# Design review: a nanobody against a Flavobacteriales plasmid stabilization protein

Target, a plasmid stabilization protein from Flavobacteriales: MGYKLQISEAADSDITHAIAYYEHIRKGLSIDFELCLEEGYADILRTPLGYQYRYEEVRVKFIRRFPFGIHYLVEGTDIYVLSVFHTSQNPKKWTNRLSSE

Starting nanobody (VHH), numbered sequentially along the chain: QVQLVESGGGLVQTGDSLRLSCAASGRTDSLNTMGWFRQAPGKERELVAAILLRTGVIYYADFAKGRFTISRDNAKNMLYLRMSSLKPEDTAVYYCAAGPHPSFRKKAEEYDYWGQGTQVTVSS

Modelled complex:
Amino acid sequence: MGYKLQISEAADSDITHAIAYYEHIRKGLSIDFELCLEEGYADILRTPLGYQYRYEEVRVKFIRRFPFGIHYLVEGTDIYVLSVFHTSQNPKKWTNRLSSE
Amino acid sequence: QVQLVESGGGLVQTGDSLRLSCAASGRTDSLNTMGWFRQAPGKERELVAAILLRTGVIYYADFAKGRFTISRDNAKNMLYLRMSSLKPEDTAVYYCAAGPHPSFRKKAEEYDYWGQGTQVTVSS
């Protein structure tokens, strides 16, 4: 299977914020986060349909060590990462940009 | 040391396609990300597309989505950018870049190695 995985602009923004957060907590921690995230990408690429739906057709792969999930869609052989959310975040809240908050 | 050499630029018309190539040589085992930047006259370099070398995960800038395809030939240490449906706005010097980060970086300062650039000119 020749799957391709792409990171959306929104997901890239999520990752950038997480990197900044962990770098602020401890020097070098953001690198550990990036590596665990890349392991998550590899896992998704190996078994794209193996992880559970969370809402609509969006699947989630939780990464190792850090409380984050990679939220993605599969269309044919294309995988689109929509967000990288902290596990305590409500997906509806973030996808709607709950402006009432 | 890593050396990057771009090729494939030229003068084309609106709607044409063009494939840029980047040959990487030297000590490439420390690289984790490669990508294409472009710089139009009077503007800063901007990321066009990037690929994570260990997984093949790809990022495209919004202006590139649907028109540009980044790919890599690991056996030949080649990076490609196929550009289709070219517009005058795509006129720029295109640069191949490489760096150590295992995530996409949009700032040119975060990439350690650069090619000399190849000019792409799209006429109306």
């Amino acid at each position: 299977m020749g799957y391709k995985l792409q990171i959306s602009e929104a997901a890239d923004s999520d990752i950038t914020h997480a990197i900044a957060y962990y770098e602020h907590i401890r020097k070098g921690l953001s690198i550990d986060f990036e590596l665990c995230l890349e392991e998550g990408y590899a896992d998704i690429l190996r078994t794209p349909l193996g992880y559970q739906y969370r809402y609509e057709e969006v699947r989630v792969k939780f990464i190792r060590r850090f409380p984050f999930g990679i939220h993605y869609l599969v269309e044919g052989t294309d995988i689109y990462v929509l967000s990288v959310f902290h596990t305590s975040q409500n997906p509806k809240k973030w996808t709607n940009r709950l402006s009432s908050e | 040391q890593v050396q990057l050499v771009e090729s494939g630029g030229g003068l084309v018309q609106t709607g044409d396609s063009l494939r840029l190539s980047c040959a990487a040589s030297g000590r490439t085992d420390s690289l984790n990300t490669m990508g294409w930047f472009r710089q139009a006259p009077g503007k800063e370099r901007e990321l066009v597309a990037a690929i994570l070398l260990r997984t093949g995960v790809i990022y495209y800038a919004d202006f590139a989505k649907g028109r540009f395809t980044i790919s890599r030939d690991n056996a030949k240490n080649m990076l490609y950018l196929r550009m289709s449906s070219l517009k005058p706005e795509d006129t720029a010097v295109y640069y191949c870049a490489a760096g150590p980060h295992p995530s996409f970086r949009k700032k040119a300062e975060e990439y350690d190695y650069w090619g000399q650039g190849t000019q792409v000119t799209v006429s109306s």

All structures and binding outcomes here were predicted by computation, and none was measured.

## CDR3 and the target's helices

The first variant, F104N in the binder's CDR3, ranked far worse than the starting design. F104 had rested against the target's I7, and with asparagine there the nanobody could not be placed reliably. A small polar amide was probably a poor substitute for a ring beside this hydrophobic residue.

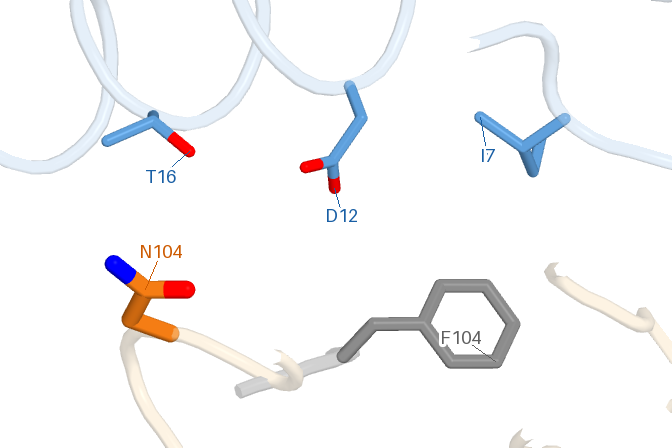
F104N laid onto the earlier design's pose, with the old side chain in gray, the new one in orange and target residues I7, D12 and T16 in blue. Here and below, any dashes link polar atoms that lie close in one sampled model; the text follows the consensus of the predictions, so the two can differ.

K106R, also in CDR3, ranked better and became the best design so far. The lysine had formed salt bridges with the target's E9 and D12. Arginine kept the bridge to D12 and hydrogen-bonded to the backbone of E9, while the binder's framework residue D62 gained a backbone hydrogen bond with E9. Arginine's broad guanidinium group may have offered more ways to hydrogen-bond while preserving the positive charge.

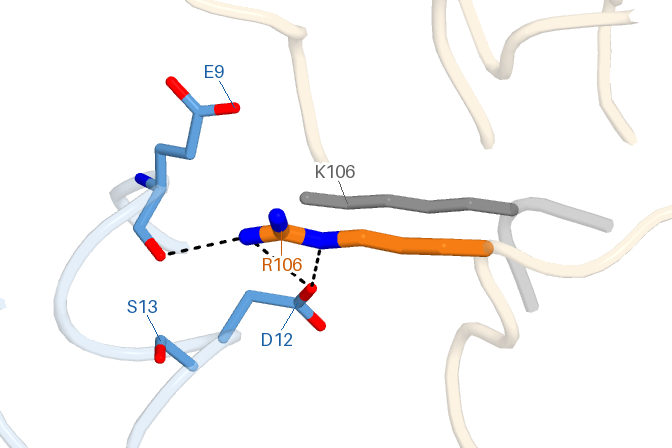
K106R beside target residues E9, D12 and S13.

Made on that new background, the CDR3 swap S103K was predicted to diminish binding sharply. Serine had sat against the target's E34 and hydrogen-bonded to it, whereas the lysine variant had no dependable binding mode. A positive charge looks attractive beside a glutamate, but the long side chain may not have fitted.

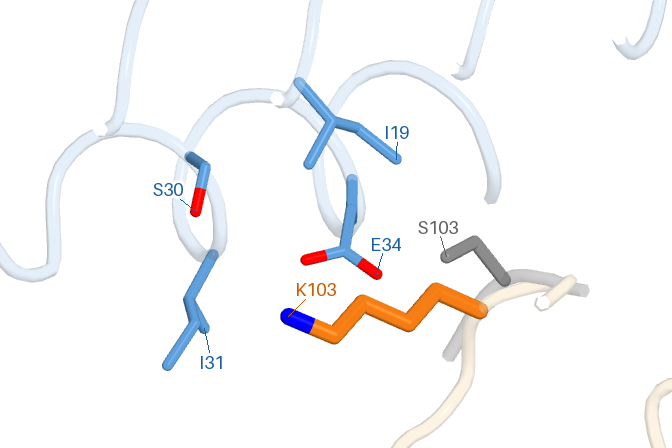
S103K laid onto the earlier design's pose, with target residues I19, S30, I31 and E34.

One position earlier, P102E ranked far worse than the best design so far. Proline had lain against the target's E34 and L35, and the modelled complex became uncertain without it. Glutamate could have been repelled by E34, and the loop may also have needed proline's rigidity.

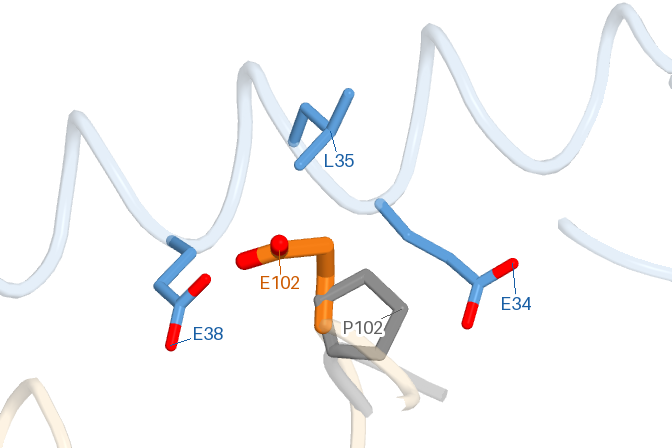
P102E superimposed on the earlier design's pose, near target residues E34, L35 and E38.

R106Y also ranked far worse, so arginine stayed. It had held the target's D12 and the backbone of E9, but no trustworthy arrangement emerged with tyrosine. A neutral aromatic side chain cannot form a salt bridge, which plausibly mattered on this acidic patch.

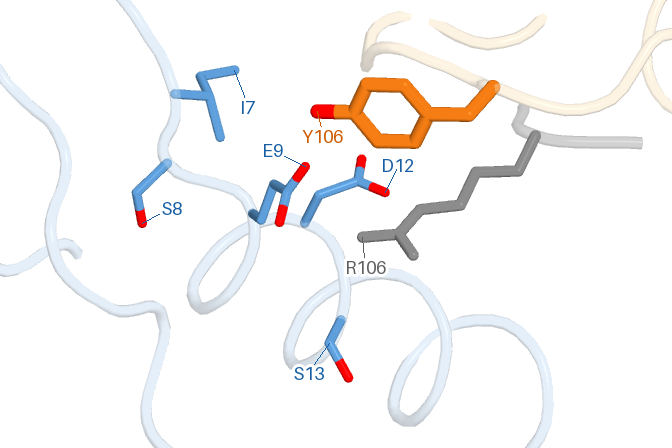
R106Y with target residues I7, S8, E9, D12 and S13.

With S103R, predicted binding fell steeply. Serine's close hydrogen bond to the target's E34 again gave way to an unreliable complex. Since lysine and arginine fared alike, position 103 seemed to have little tolerance for long, positive side chains.

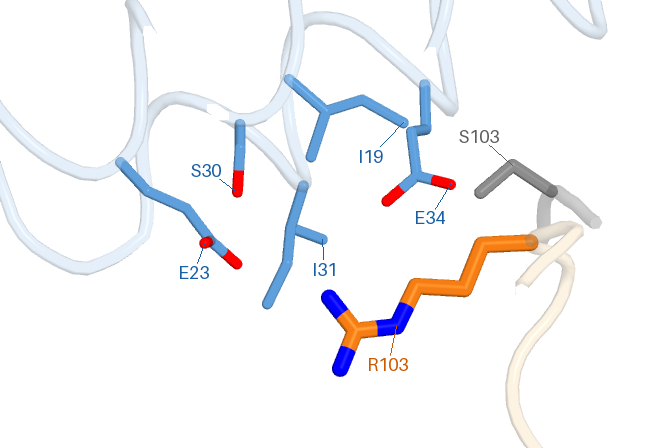
S103R among target residues I19, E23, S30, I31 and E34.

## CDR2 along the target's strand

The paired CDR2 swaps I58Q and Y59K were predicted to boost binding, and both were carried forward with R106. Glutamine 58 kept isoleucine's backbone-to-backbone hydrogen bonds with L5 and I7 in the target's strand. Y59 had touched the target's E9 and D12 and hydrogen-bonded to E9; lysine formed salt bridges with both and still lay against D12. The binder's D62 lost its hydrogen bond and packing with E9. Better charge pairing was a plausible source of the gain, although neither swap was tested alone.

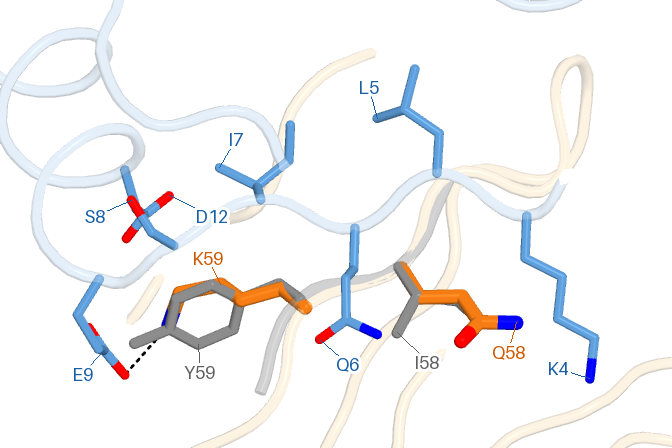
I58Q and Y59K alongside target residues K4 through E9 and D12.

## Both loops against the helical face

H101K in CDR3 ranked far worse than the updated best design. Histidine had only grazed the target's E34, and lysine made similarly faint contact with its I31. Elsewhere, the binder's Q58 lost its backbone bond to target I7, and its Y60 left target Q6, while binder L52 and T55 gained contacts with target E38 and A42, respectively. This suggested a shift toward the helix at the expense of the strand pairing.

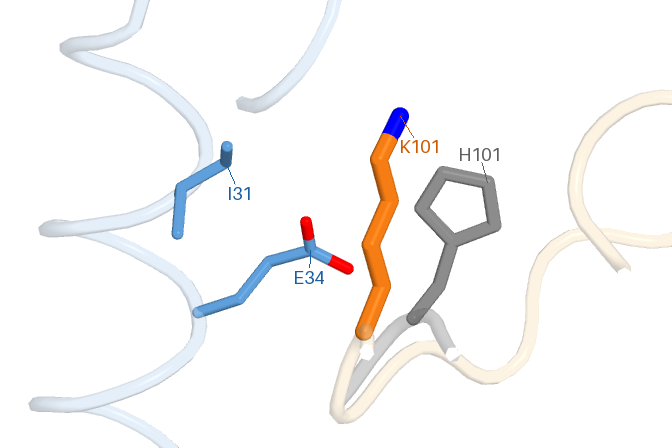
H101K near target residues I31 and E34.

F104V left the ranking essentially unchanged and was not kept. Where phenylalanine had pressed against the target's I7, valine just brushed I7 and D12, and the binder's L52 and T55 again picked up target E38 and A42. Set beside the asparagine result, this implied that nonpolar character mattered more at position 104 than an aromatic ring.

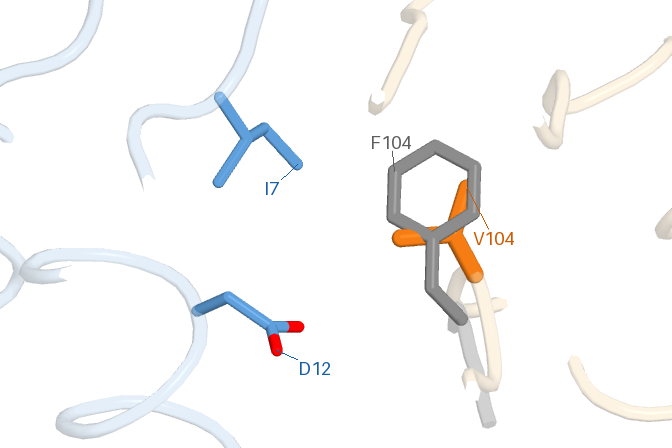
F104V facing target residues I7 and D12.

In CDR2, T55I was predicted to diminish binding greatly. Threonine had contacted the target's E38; isoleucine reached both E38 and Y41, but the binder's R54 stopped packing against E38. The added hydrophobic contact evidently did not compensate, perhaps because the larger side chain disturbed its neighbour or removed a hydroxyl from beside an acid.

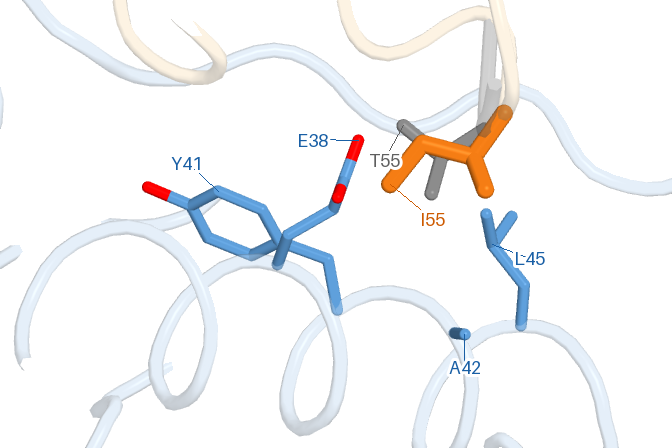
T55I with target residues E38, Y41, A42 and L45.

A variant combining P102K and F104E in CDR3 ranked far worse. It replaced both the proline that met the target's E34 and L35 and the ring that met its I7, and the nanobody's position became uncertain. Putting charges at these nonpolar positions was a likely cause, though the share of each swap could not be separated.

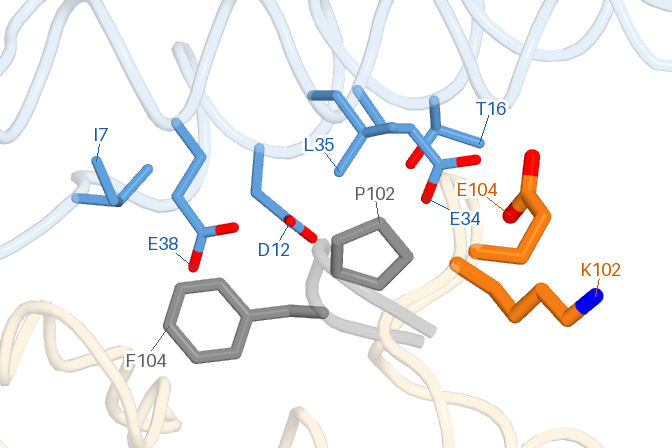
P102K and F104E laid onto the earlier design's pose, with target residues I7, D12, T16, E34, L35 and E38.

T55K likewise ranked far worse. Threonine had fitted against the target's E38, but lysine yielded no credible docking despite its complementary charge. Together with the isoleucine result, this pointed to a preference for a compact residue at this CDR2 position.

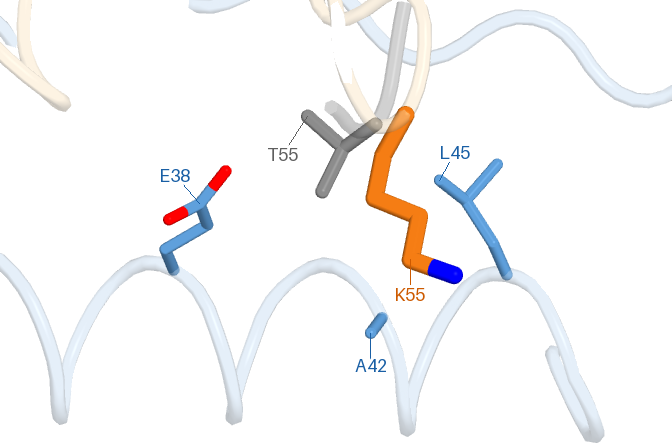
T55K beside target residues E38, A42 and L45.

The CDR3 swap R106V caused a large drop in predicted binding. In the model of the best design so far, R106 only skimmed the target's D12 and T16, and valine kept just a faint contact with D12. Those contacts did not explain so large a loss. As with tyrosine, removing a positive charge near the acidic patch may have been responsible.

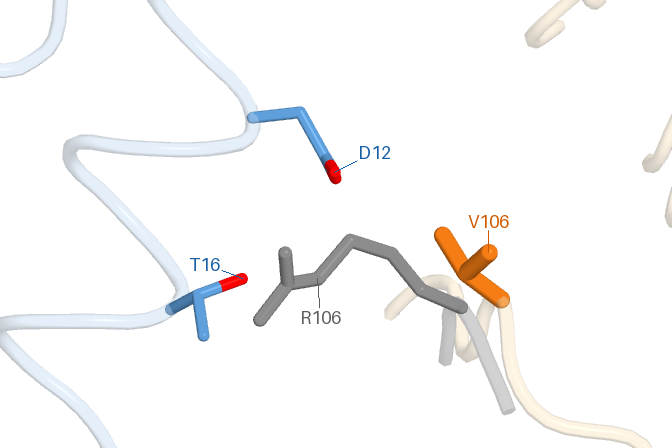
R106V near target residues D12 and T16.

R54W and G56D, made together in CDR2, ranked worse. R54 had both leaned on the target's E38 and formed a salt bridge with it; tryptophan lay against E38 and E39 without the bridge. Position 56 hardly reached target L5 as either glycine or aspartate. The binder's L52 gained contact with target E38, and its T55 hydrogen-bonded to E38 and touched A42. Making the loop more negative beside an acidic helix may have outweighed those additions, but neither swap was isolated.

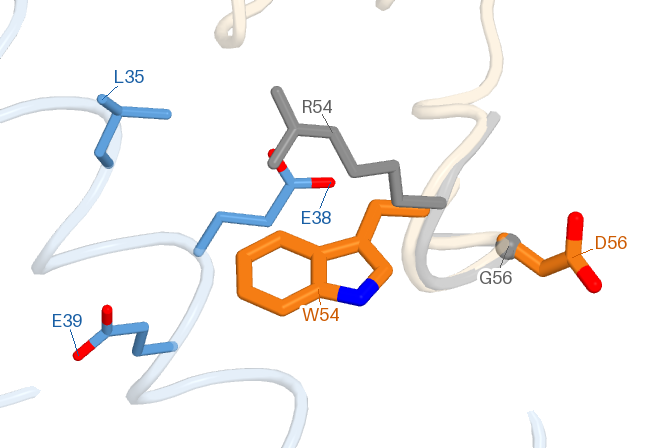
R54W and G56D with target residues L35, E38 and E39.

Another CDR2 pair, L52F with R54L, ranked far worse. L52 had nestled against the target's Y41 and R54 had paired with its E38, whereas the variant could not be positioned with confidence. Crowding by the larger ring, loss of the salt bridge, or both could have accounted for this.

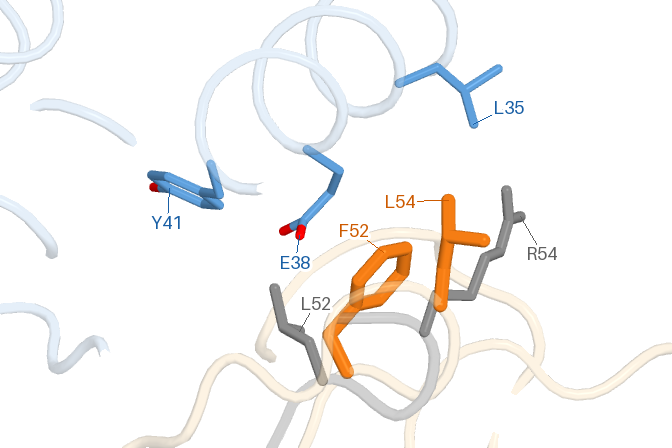
L52F and R54L near target residues L35, E38 and Y41.

## Side chains beside the target's strand

Q58E in CDR2 was predicted to boost binding and became the best design so far. Glutamate retained the backbone hydrogen bonds to the target's L5 and I7 and added a salt bridge with its K4. Because glutamine and glutamate are nearly the same size, the new charge pair was the likeliest explanation.

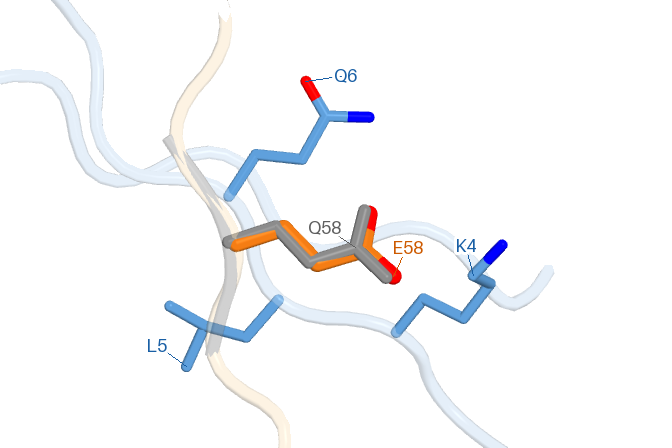
Q58E alongside target residues K4, L5 and Q6.

On that background, the CDR3 swap F104Y ranked far worse. Tyrosine preserved the contact with the target's I7, reached D12 and hydrogen-bonded to it, while the binder's L52 gained contact with target E38. Nothing in these contacts accounted for the drop. A cost for partly burying the hydroxyl was one possibility, consistent with valine being tolerated here and asparagine not.

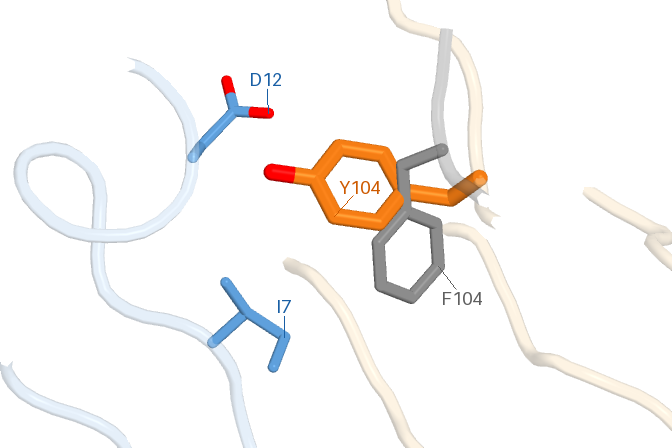
F104Y facing target residues I7 and D12.

## The whole interface

The best design overall carried I58E, Y59K and K106R, and it ranked far better than the starting nanobody, with a confidently predicted interface.

Its sequence was: QVQLVESGGGLVQTGDSLRLSCAASGRTDSLNTMGWFRQAPGKERELVAAILLRTGVEKYADFAKGRFTISRDNAKNMLYLRMSSLKPEDTAVYYCAAGPHPSFRRKAEEYDYWGQGTQVTVSS

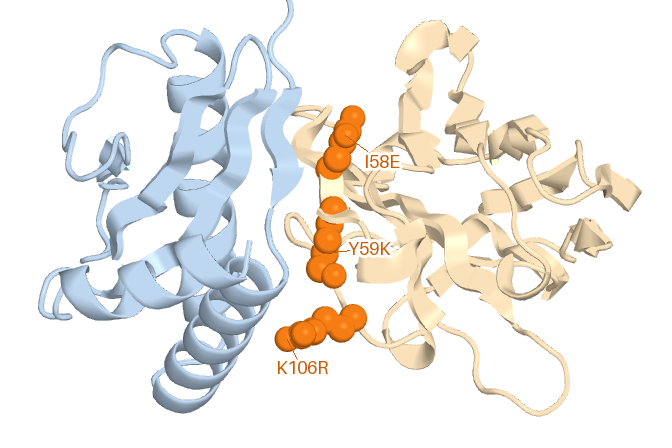
The whole final complex, with the target in pale blue, the binder in pale orange and the side chains that differ from the start as orange spheres.

Along the target's strand, the predictions favored backbone pairing between binder position 58 and target L5 and I7, with an acidic side chain at 58 to meet target K4. Beside it in the final model, binder V57 covered target L5, I7 and Y41, binder L52 met Y41, and binder Y60 met target Q6. V57 and Y60 were never varied. At binder position 104, next to target I7, nonpolar phenylalanine and valine ranked about equally.

On the acidic helices, the predictions favored positive charge at particular sites. Binder K59 and R106 both formed salt bridges with target E9 and D12 in the final model, binder R54 paired with target E38, and the unvaried R105 paired with target E34. The binder's D62 remained close to the like charge of target E9, and no replacement was tested.

The predictions did not favor adding positive charge wherever an acid was near: lysine at binder positions 55, 101 or 103 ranked far worse, as did arginine at 103. They favored keeping the compact T55, P102 and S103 against the target's E34 to E38 stretch, and avoiding polar groups at 104 and neutral residues at 106.